Scientist: The target is the tRNA (N6-threonylcarbamoyladenosine(37)-N6)-methyltransferase TrmO from Bacteroidota, possibly just one domain of it: MDLNINIIGYVRNTFNKLQYHQTDALMRTVSTIEIKEEYVNGLYKIENYRELNILWYFDRSKGYDLRTTTHSGDYRGVFACCSPHRPSSIGLTRVTLLECDGNILRVTGLDALNGTPVLDIKPSLYLDTPSAFIP

The starting nanobody, numbered sequentially along its chain, is: QVQLQESGGGLVQAGGSLRLSCAASGSTSSIYRMGWYRQAPGKQRELVAAILDNGVEYYANSVKGRFTISRDNAANTVYLQMNSLKPEDTAVYYCNVKVKVSEDLQDSYWGQGTQVTVSS

Structure prediction before any mutation:
């Protein structure tokens, strides 16, 4: 069975290649997410939220390992860490929303490089509160 | 509630400088972003500069290198230093602060606006 996932937008910033010493600079950079025009209506009331979860696709990944060694030398399964070098190459980052301007989101804390496809955006909600499922 | 008091606008010749100030009072402990918007007649309001409580700064491309945002945490005051002003910078400038309302929600408070006019 094939799955269809839509790219809803793209990351814009000045970082085209992440080198190890530039991680702090990238995290403190204000990035733009340009939402494709066909999805702009999905941004209605997004300004109510201070923080968003961004699901993005690590298009620069060249494969994955189901077990990997972290920076601390800890050997663990890929699902027990946040590496985007995973079967579906999906990254998840919590960002601060600075501004929504038409189809443009300005965010900080996004650890994705320029041109990275964005797959989905969700509010940073507390999911153990079932009020989100009220009929 | 947060109250905002703006100052520093006025008329200046192109190439000149102005410094805007915005003092926040009231329930200020929940402020996580302070910033400045501007709106010229017939145009949409745009974010000019912002500063987060962790020190991250944002500038619109049209003002980068000319404008500097800063914050005095003790005074709960944000400043916008505007250098090398151009006629295109003419607008009403609004102070804006964003506050945490709940774990993931925010709200905004706005100043009354101050006119900046740059003559050629």
């Amino acid at each position: 069975m094939d799955l269809n996932i839509n790219i809803i937008g793209y990351v814009r910033n000045t970082f085209n290649k992440l080198q190890y010493h530039q991680t702090d600079a990238l995290m403190r950079t204000v990035s733009t997410i340009e939402i494709k025009e066909e999805y702009v209506n999905g941004l209605y009331k997004i300004e109510n939220y201070r923080e968003l979860n961004i699901l993005w696709y690590f298009d620069r990944s060249k494969g994955y390992d189901l077990r990997t060694t972290t920076h601390s030398g800890d050997y663990r399964g890929v699902f027990a860490c946040c590496s985007p070098h995973r079967p579906s190459s999906i990254g998840l980052t919590r960002v601060t929303l600075l501004e929504c301007d038409g189809n443009i989101l300005r965010v900080t804390g996004l650890d994705a490089l320029n041109g990275t496809p964005v797959l989905d955006i969700k509010p940073s909600l507390y999911l153990d509160t079932p009020s989100a499922f009220i009929p | 509630q947060v109250q905002l008091q703006e100052s520093g606008g006025g008329l200046v010749q192109a190439g000149g400088s102005l410094r805007l100030s915005c003092a926040a009072s009231g329930s200020t402990s929940s402020i996580y972003r302070m910033g400045w918007y501007r709106q010229a007649p017939g145009k949409q309001r745009e974010l000019v500069a912002a500063i987060l409580d962790n020190g991250v700064e944002y500038y619109a491309n049209s003002v980068k290198g000319r404008f500097t945002i800063s914050r005095d945490n003790a005074a709960n005051t944000v400043y916008l230093q505007m250098n090398s002003l151009k006629p295109e910078d003419t607008a009403v400038y609004y102070c804006n602060v964003k506050v945490k309302v709940s774990e993931d929600l925010q709200d905004s408070y706005w100043g009354q606006g101050t006119q900046v006019t740059v003559s050629s």

Colleague: Every structure and binding effect here is computed, not measured.

Scientist: What does D104G do in the binder's CDR3?

Colleague: Predicted binding is stronger, so this candidate becomes the baseline. Asp104 rests against the target's Tyr49, Ser124 and Leu125. Glycine gives up those contacts but keeps the backbone hydrogen bond with target Arg50, and binder Leu105 gains another to that residue. Glycine's flexibility may let the loop settle better.

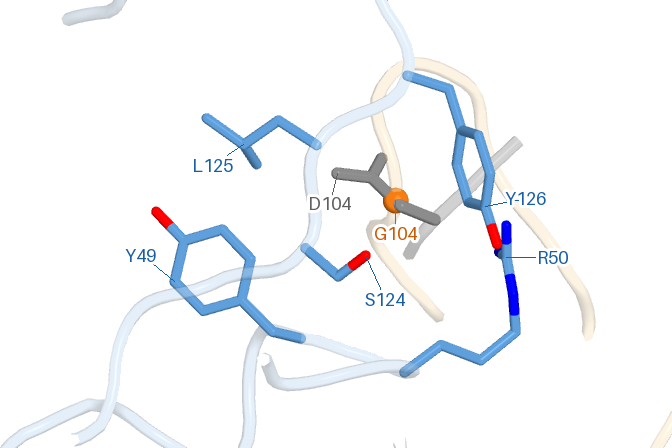
Close-up of D104G near Tyr49, Arg50, Ser124 and Leu125, with the old side chain gray, the new one orange and target residues blue. Dashes in these pictures mark polar contacts in a single prediction; the text goes by what most predictions agree on, which may be fewer bonds.

Scientist: With Gly104 in place, what about E57I in CDR2?

Colleague: Predicted affinity is about the same, and the baseline stays. Glutamate and isoleucine both only graze the target's Val30, so the charge here seems to matter little.

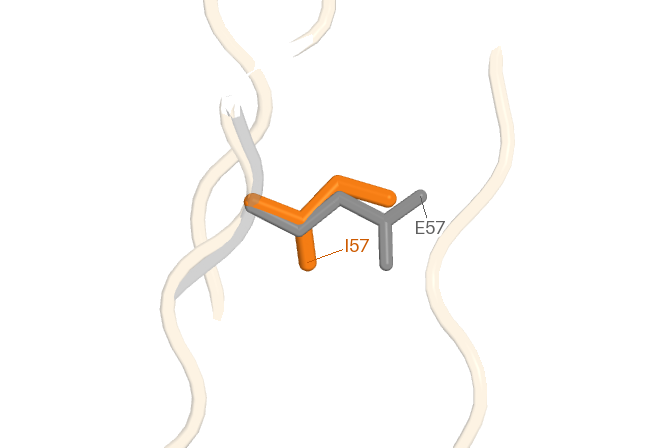
Close-up of E57I, with no target residue near enough to draw.

Scientist: And K100Y, in CDR3?

Colleague: Computed binding goes down. Tyrosine lies against target Arg50, as lysine does, but binder Leu105 loses its backbone hydrogen bond to that arginine. A rigid ring may disturb the loop where a flexible chain fits.

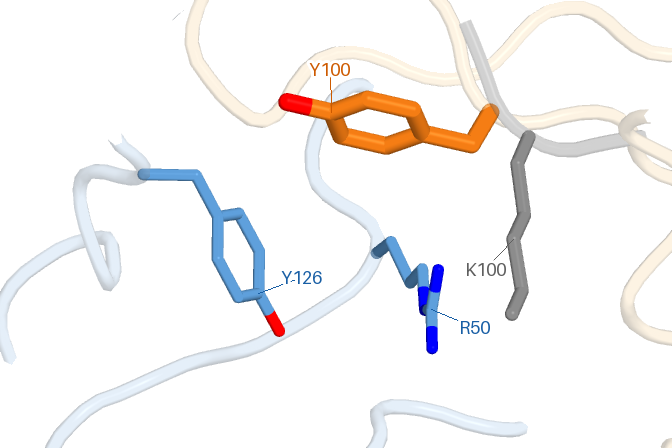
Close-up of K100Y with the target's Arg50 and Tyr126.

Scientist: How does Y32I fare in CDR1?

Colleague: It is much less likely to bind, by the model. Isoleucine retains tyrosine's contact with target Arg50, yet binder Arg33, Leu52 and Asn54 lose their contacts with target Leu98, Thr108 and Arg28, respectively. Branching next to the backbone might shift the loops, and new contacts elsewhere apparently don't compensate.

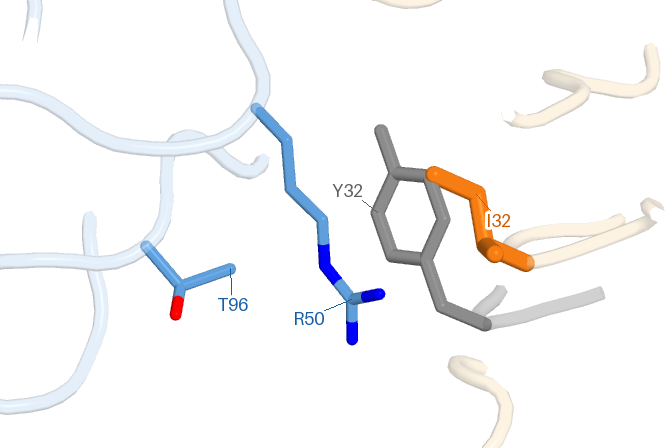
Close-up of Y32I with the target's Arg50 and Thr96.

Scientist: What if the change is Y32L?

Colleague: Predicted binding holds roughly level, so the baseline keeps Tyr32. Leucine also leans on target Arg50, and binder Asp53 gains a salt bridge to it, while some packing is lost elsewhere. The ring appears dispensable, and the contrast with isoleucine suggests that shape counts.

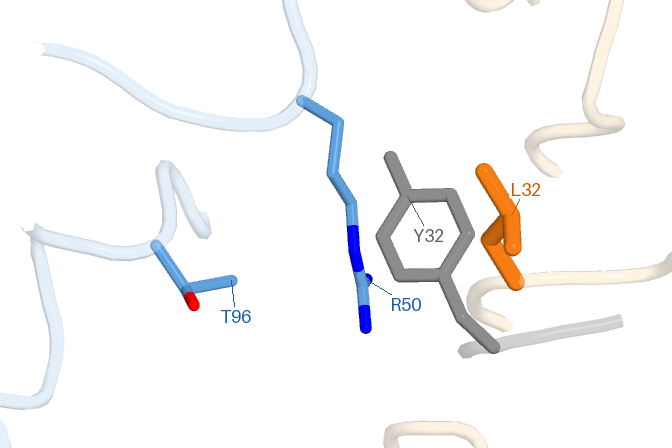
Close-up of Y32L with the target's Arg50 and Thr96.

Scientist: And Y32R?

Colleague: Predicted affinity decreases. Arginine still touches target Arg50, but puts one positive charge beside another. That repulsion may outweigh the Asp53 salt bridge, which forms here too. Binder Leu105 also loses its hydrogen bond to Arg50.

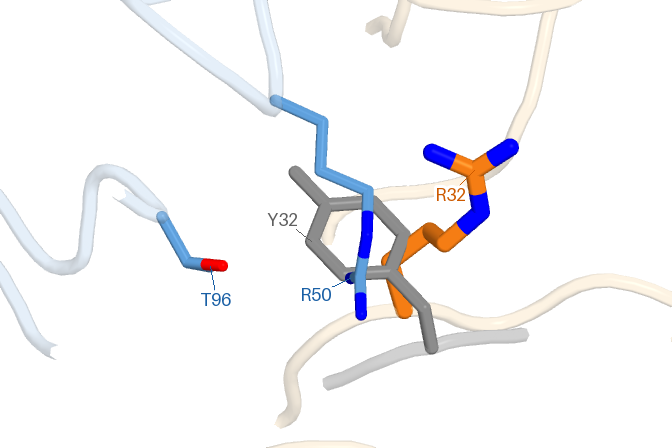
Close-up of Y32R with the target's Arg50 and Thr96.

Scientist: What happens with V56Q in CDR2?

Colleague: It is computed to be strongly unfavorable. Valine sits against the target's Arg28, whereas with glutamine the model cannot place the binder reliably. The spot may need a compact, nonpolar side chain, but there are no dependable new contacts to confirm that.

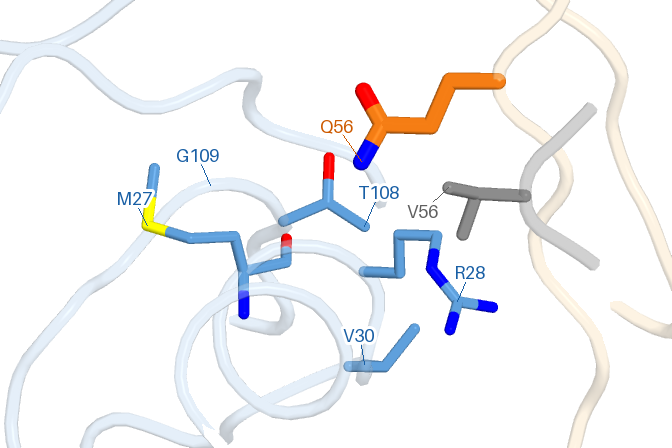
Close-up of V56Q with target residues including Met27, Arg28 and Val30.

Scientist: What about its neighbor, with G55A?

Colleague: Computed binding hardly moves, and the baseline stands. Both residues merely brush target Arg28, so the added methyl group seems tolerated without contributing.

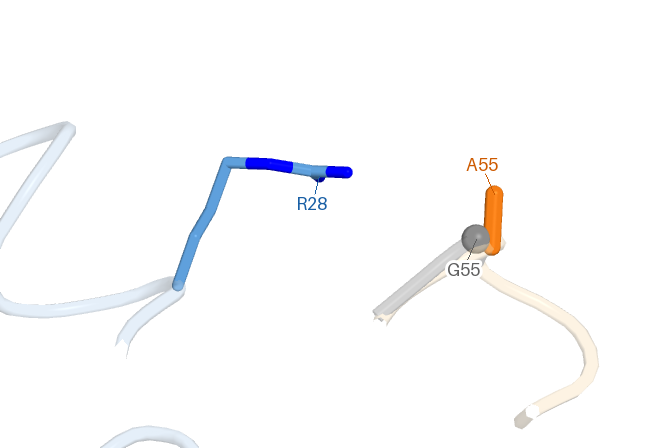
Close-up of G55A with the target's Arg28.

Scientist: How does Q106F do in CDR3?

Colleague: Predicted binding is far weaker. Gln106 hydrogen-bonds to the backbone of target Glu47, pairs backbone to backbone with Asn48 and packs against Arg50. Phenylalanine keeps the latter two, but its ring cannot supply the bond to Glu47, a likely cost. Binder Asn54 also loses its bond to target Arg28.

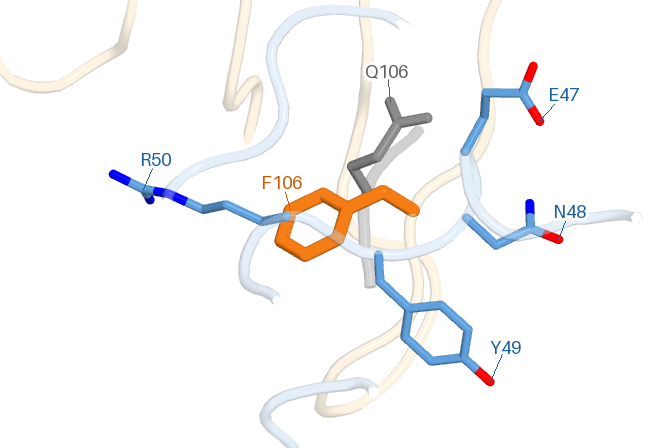
Close-up of Q106F with the target's Glu47, Asn48, Tyr49 and Arg50.

Scientist: And N54R, in CDR2?

Colleague: By the model, that candidate is less likely to bind. The backbone of Asn54 hydrogen-bonds to target Arg28, while arginine finds no lasting contact. Its length, or its positive charge near Arg28, could be unsettling the turn.

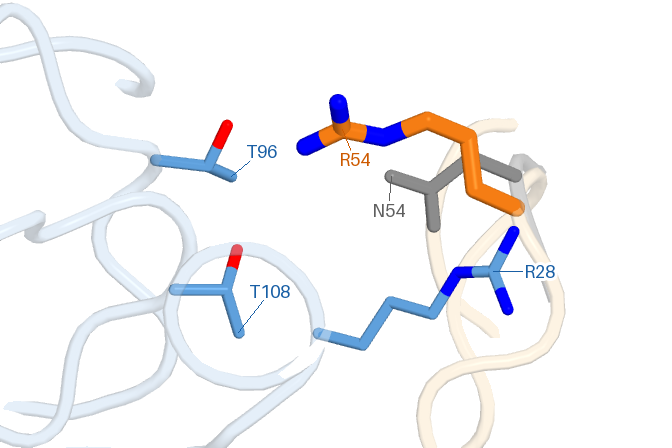
Close-up of N54R with the target's Arg28, Thr96 and Thr108.

Scientist: What does E57V give?

Colleague: Predicted affinity is essentially unchanged, so Glu57 stays. Like isoleucine, valine only skims target Val30. With either, binder Arg33 and Leu52 lose their packing against target Leu98 and Thr108, so those losses alone need not be costly.

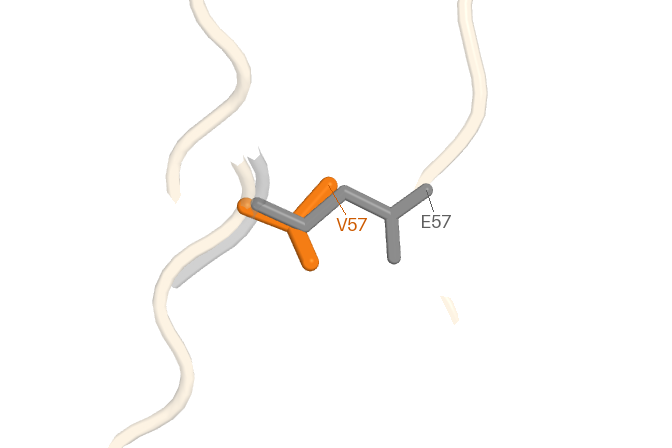
Close-up of E57V, with no target residue near enough to draw.

Scientist: What about Q106G?

Colleague: Computed binding goes down sharply. The backbone pairing with target Asn48 survives, but the Glu47 bond and Arg50 packing vanish, and binder Leu105 and Asn54 lose hydrogen bonds too. Together with phenylalanine, this suggests that glutamine's amide helps anchor CDR3.

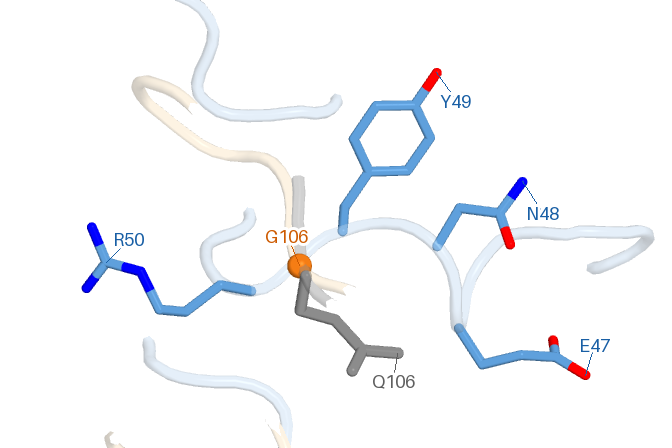
Close-up of Q106G with the target's Glu47, Asn48, Tyr49 and Arg50.

Scientist: And K100F?

Colleague: Predicted affinity decreases greatly. Phenylalanine scarcely reaches target Arg50, and binder Leu105 again loses its hydrogen bond there. Both rings seem to suit the loop poorly, and tyrosine may suffer less because it keeps the packing.

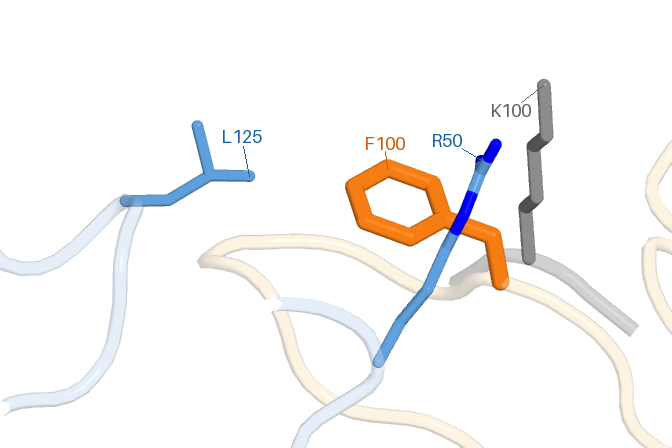
Close-up of K100F with the target's Arg50 and Leu125.

Scientist: What is the effect of Y58H in CDR2?

Colleague: The change is computed to be very unfavorable. In the baseline, Tyr58 spans the target's Val30, Leu98 and Arg106, and hydrogen-bonds to that arginine. Histidine retains only Leu98, probably because its smaller ring cannot cover the patch.

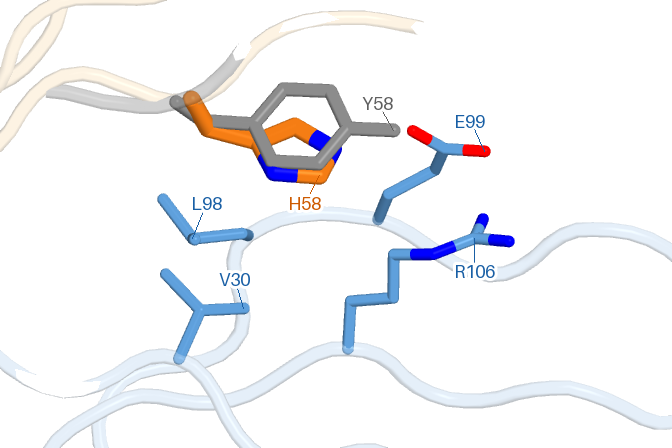
Close-up of Y58H with the target's Val30, Leu98, Glu99 and Arg106.

Scientist: And Y58V?

Colleague: Predicted binding is much weaker, and no trustworthy arrangement of the complex emerges. Valine is hydrophobic but short, so the histidine and valine results both point to a need for tyrosine's reach.

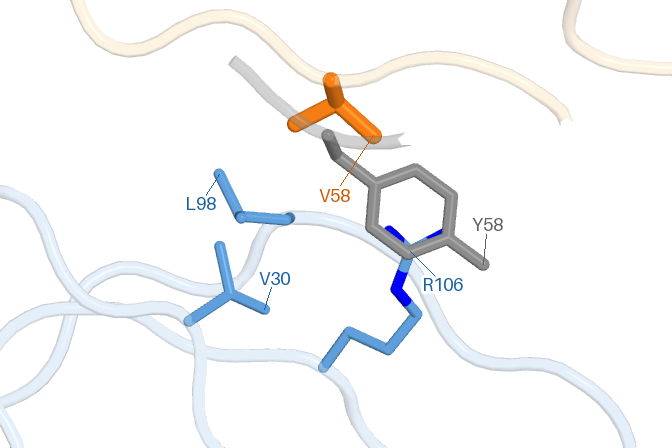
Close-up of Y58V with the target's Val30, Leu98 and Arg106.

Scientist: How does R33I fare in CDR1?

Colleague: Predicted affinity increases, and this becomes the baseline. Arg33 packs against target Leu98 and hydrogen-bonds to its backbone, while isoleucine keeps only the packing. A nonpolar side chain plausibly suits that leucine better and avoids the cost of partly burying a charge. Binder Glu103 also ends up near target Asp128, a like-charge pairing that doesn't explain the gain.

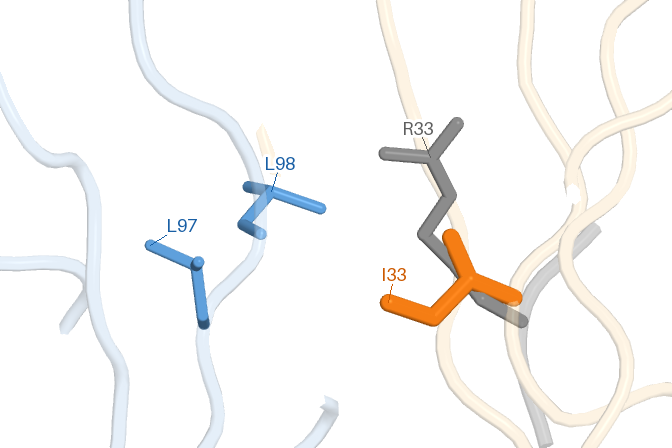
Close-up of R33I with the target's Leu97 and Leu98.

Scientist: Which design is best overall?

Colleague: The one carrying R33I/D104G. Its predicted binding is much stronger than at the start, with moderate confidence in the modelled interface. Its sequence is: QVQLQESGGGLVQAGGSLRLSCAASGSTSSIYIMGWYRQAPGKQRELVAAILDNGVEYYANSVKGRFTISRDNAANTVYLQMNSLKPEDTAVYYCNVKVKVSEGLQDSYWGQGTQVTVSS

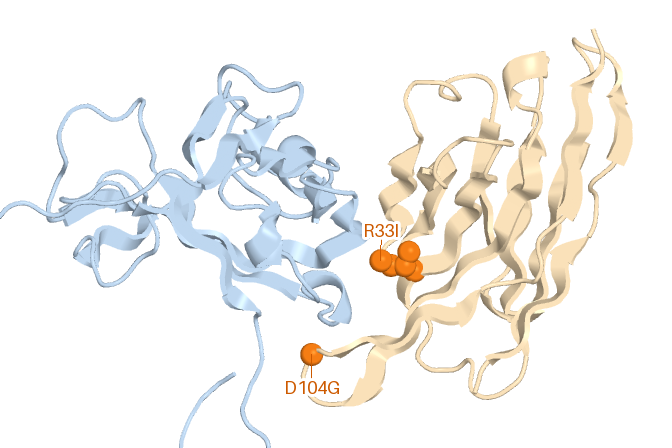
The whole final complex, with the target pale blue, the binder pale orange and the changes R33I/D104G as orange spheres.

Scientist: So what does this target want from a binder?

Colleague: The predictions favor a hold on two areas. Along target Glu47 to Arg50, CDR3 makes backbone hydrogen bonds, with glycine preferred to aspartate at binder position 104, glutamine at 106 and flexible lysine at 100. Binder position 32 rests on Arg50 and accepts tyrosine or leucine.

Around target Arg28, Val30, Leu98 and Arg106, they favor nonpolar Ile33, compact Val56, the long ring of Tyr58 and Asn54 in the binder's turn. Positions 55 and 57 are indifferent to the changes tried.

They argue against arginine at binder positions 32 and 54, both near target arginines, and against isoleucine at 32, glutamine at 56, aromatic rings at 100, smaller residues at 58 and giving up the amide at 106.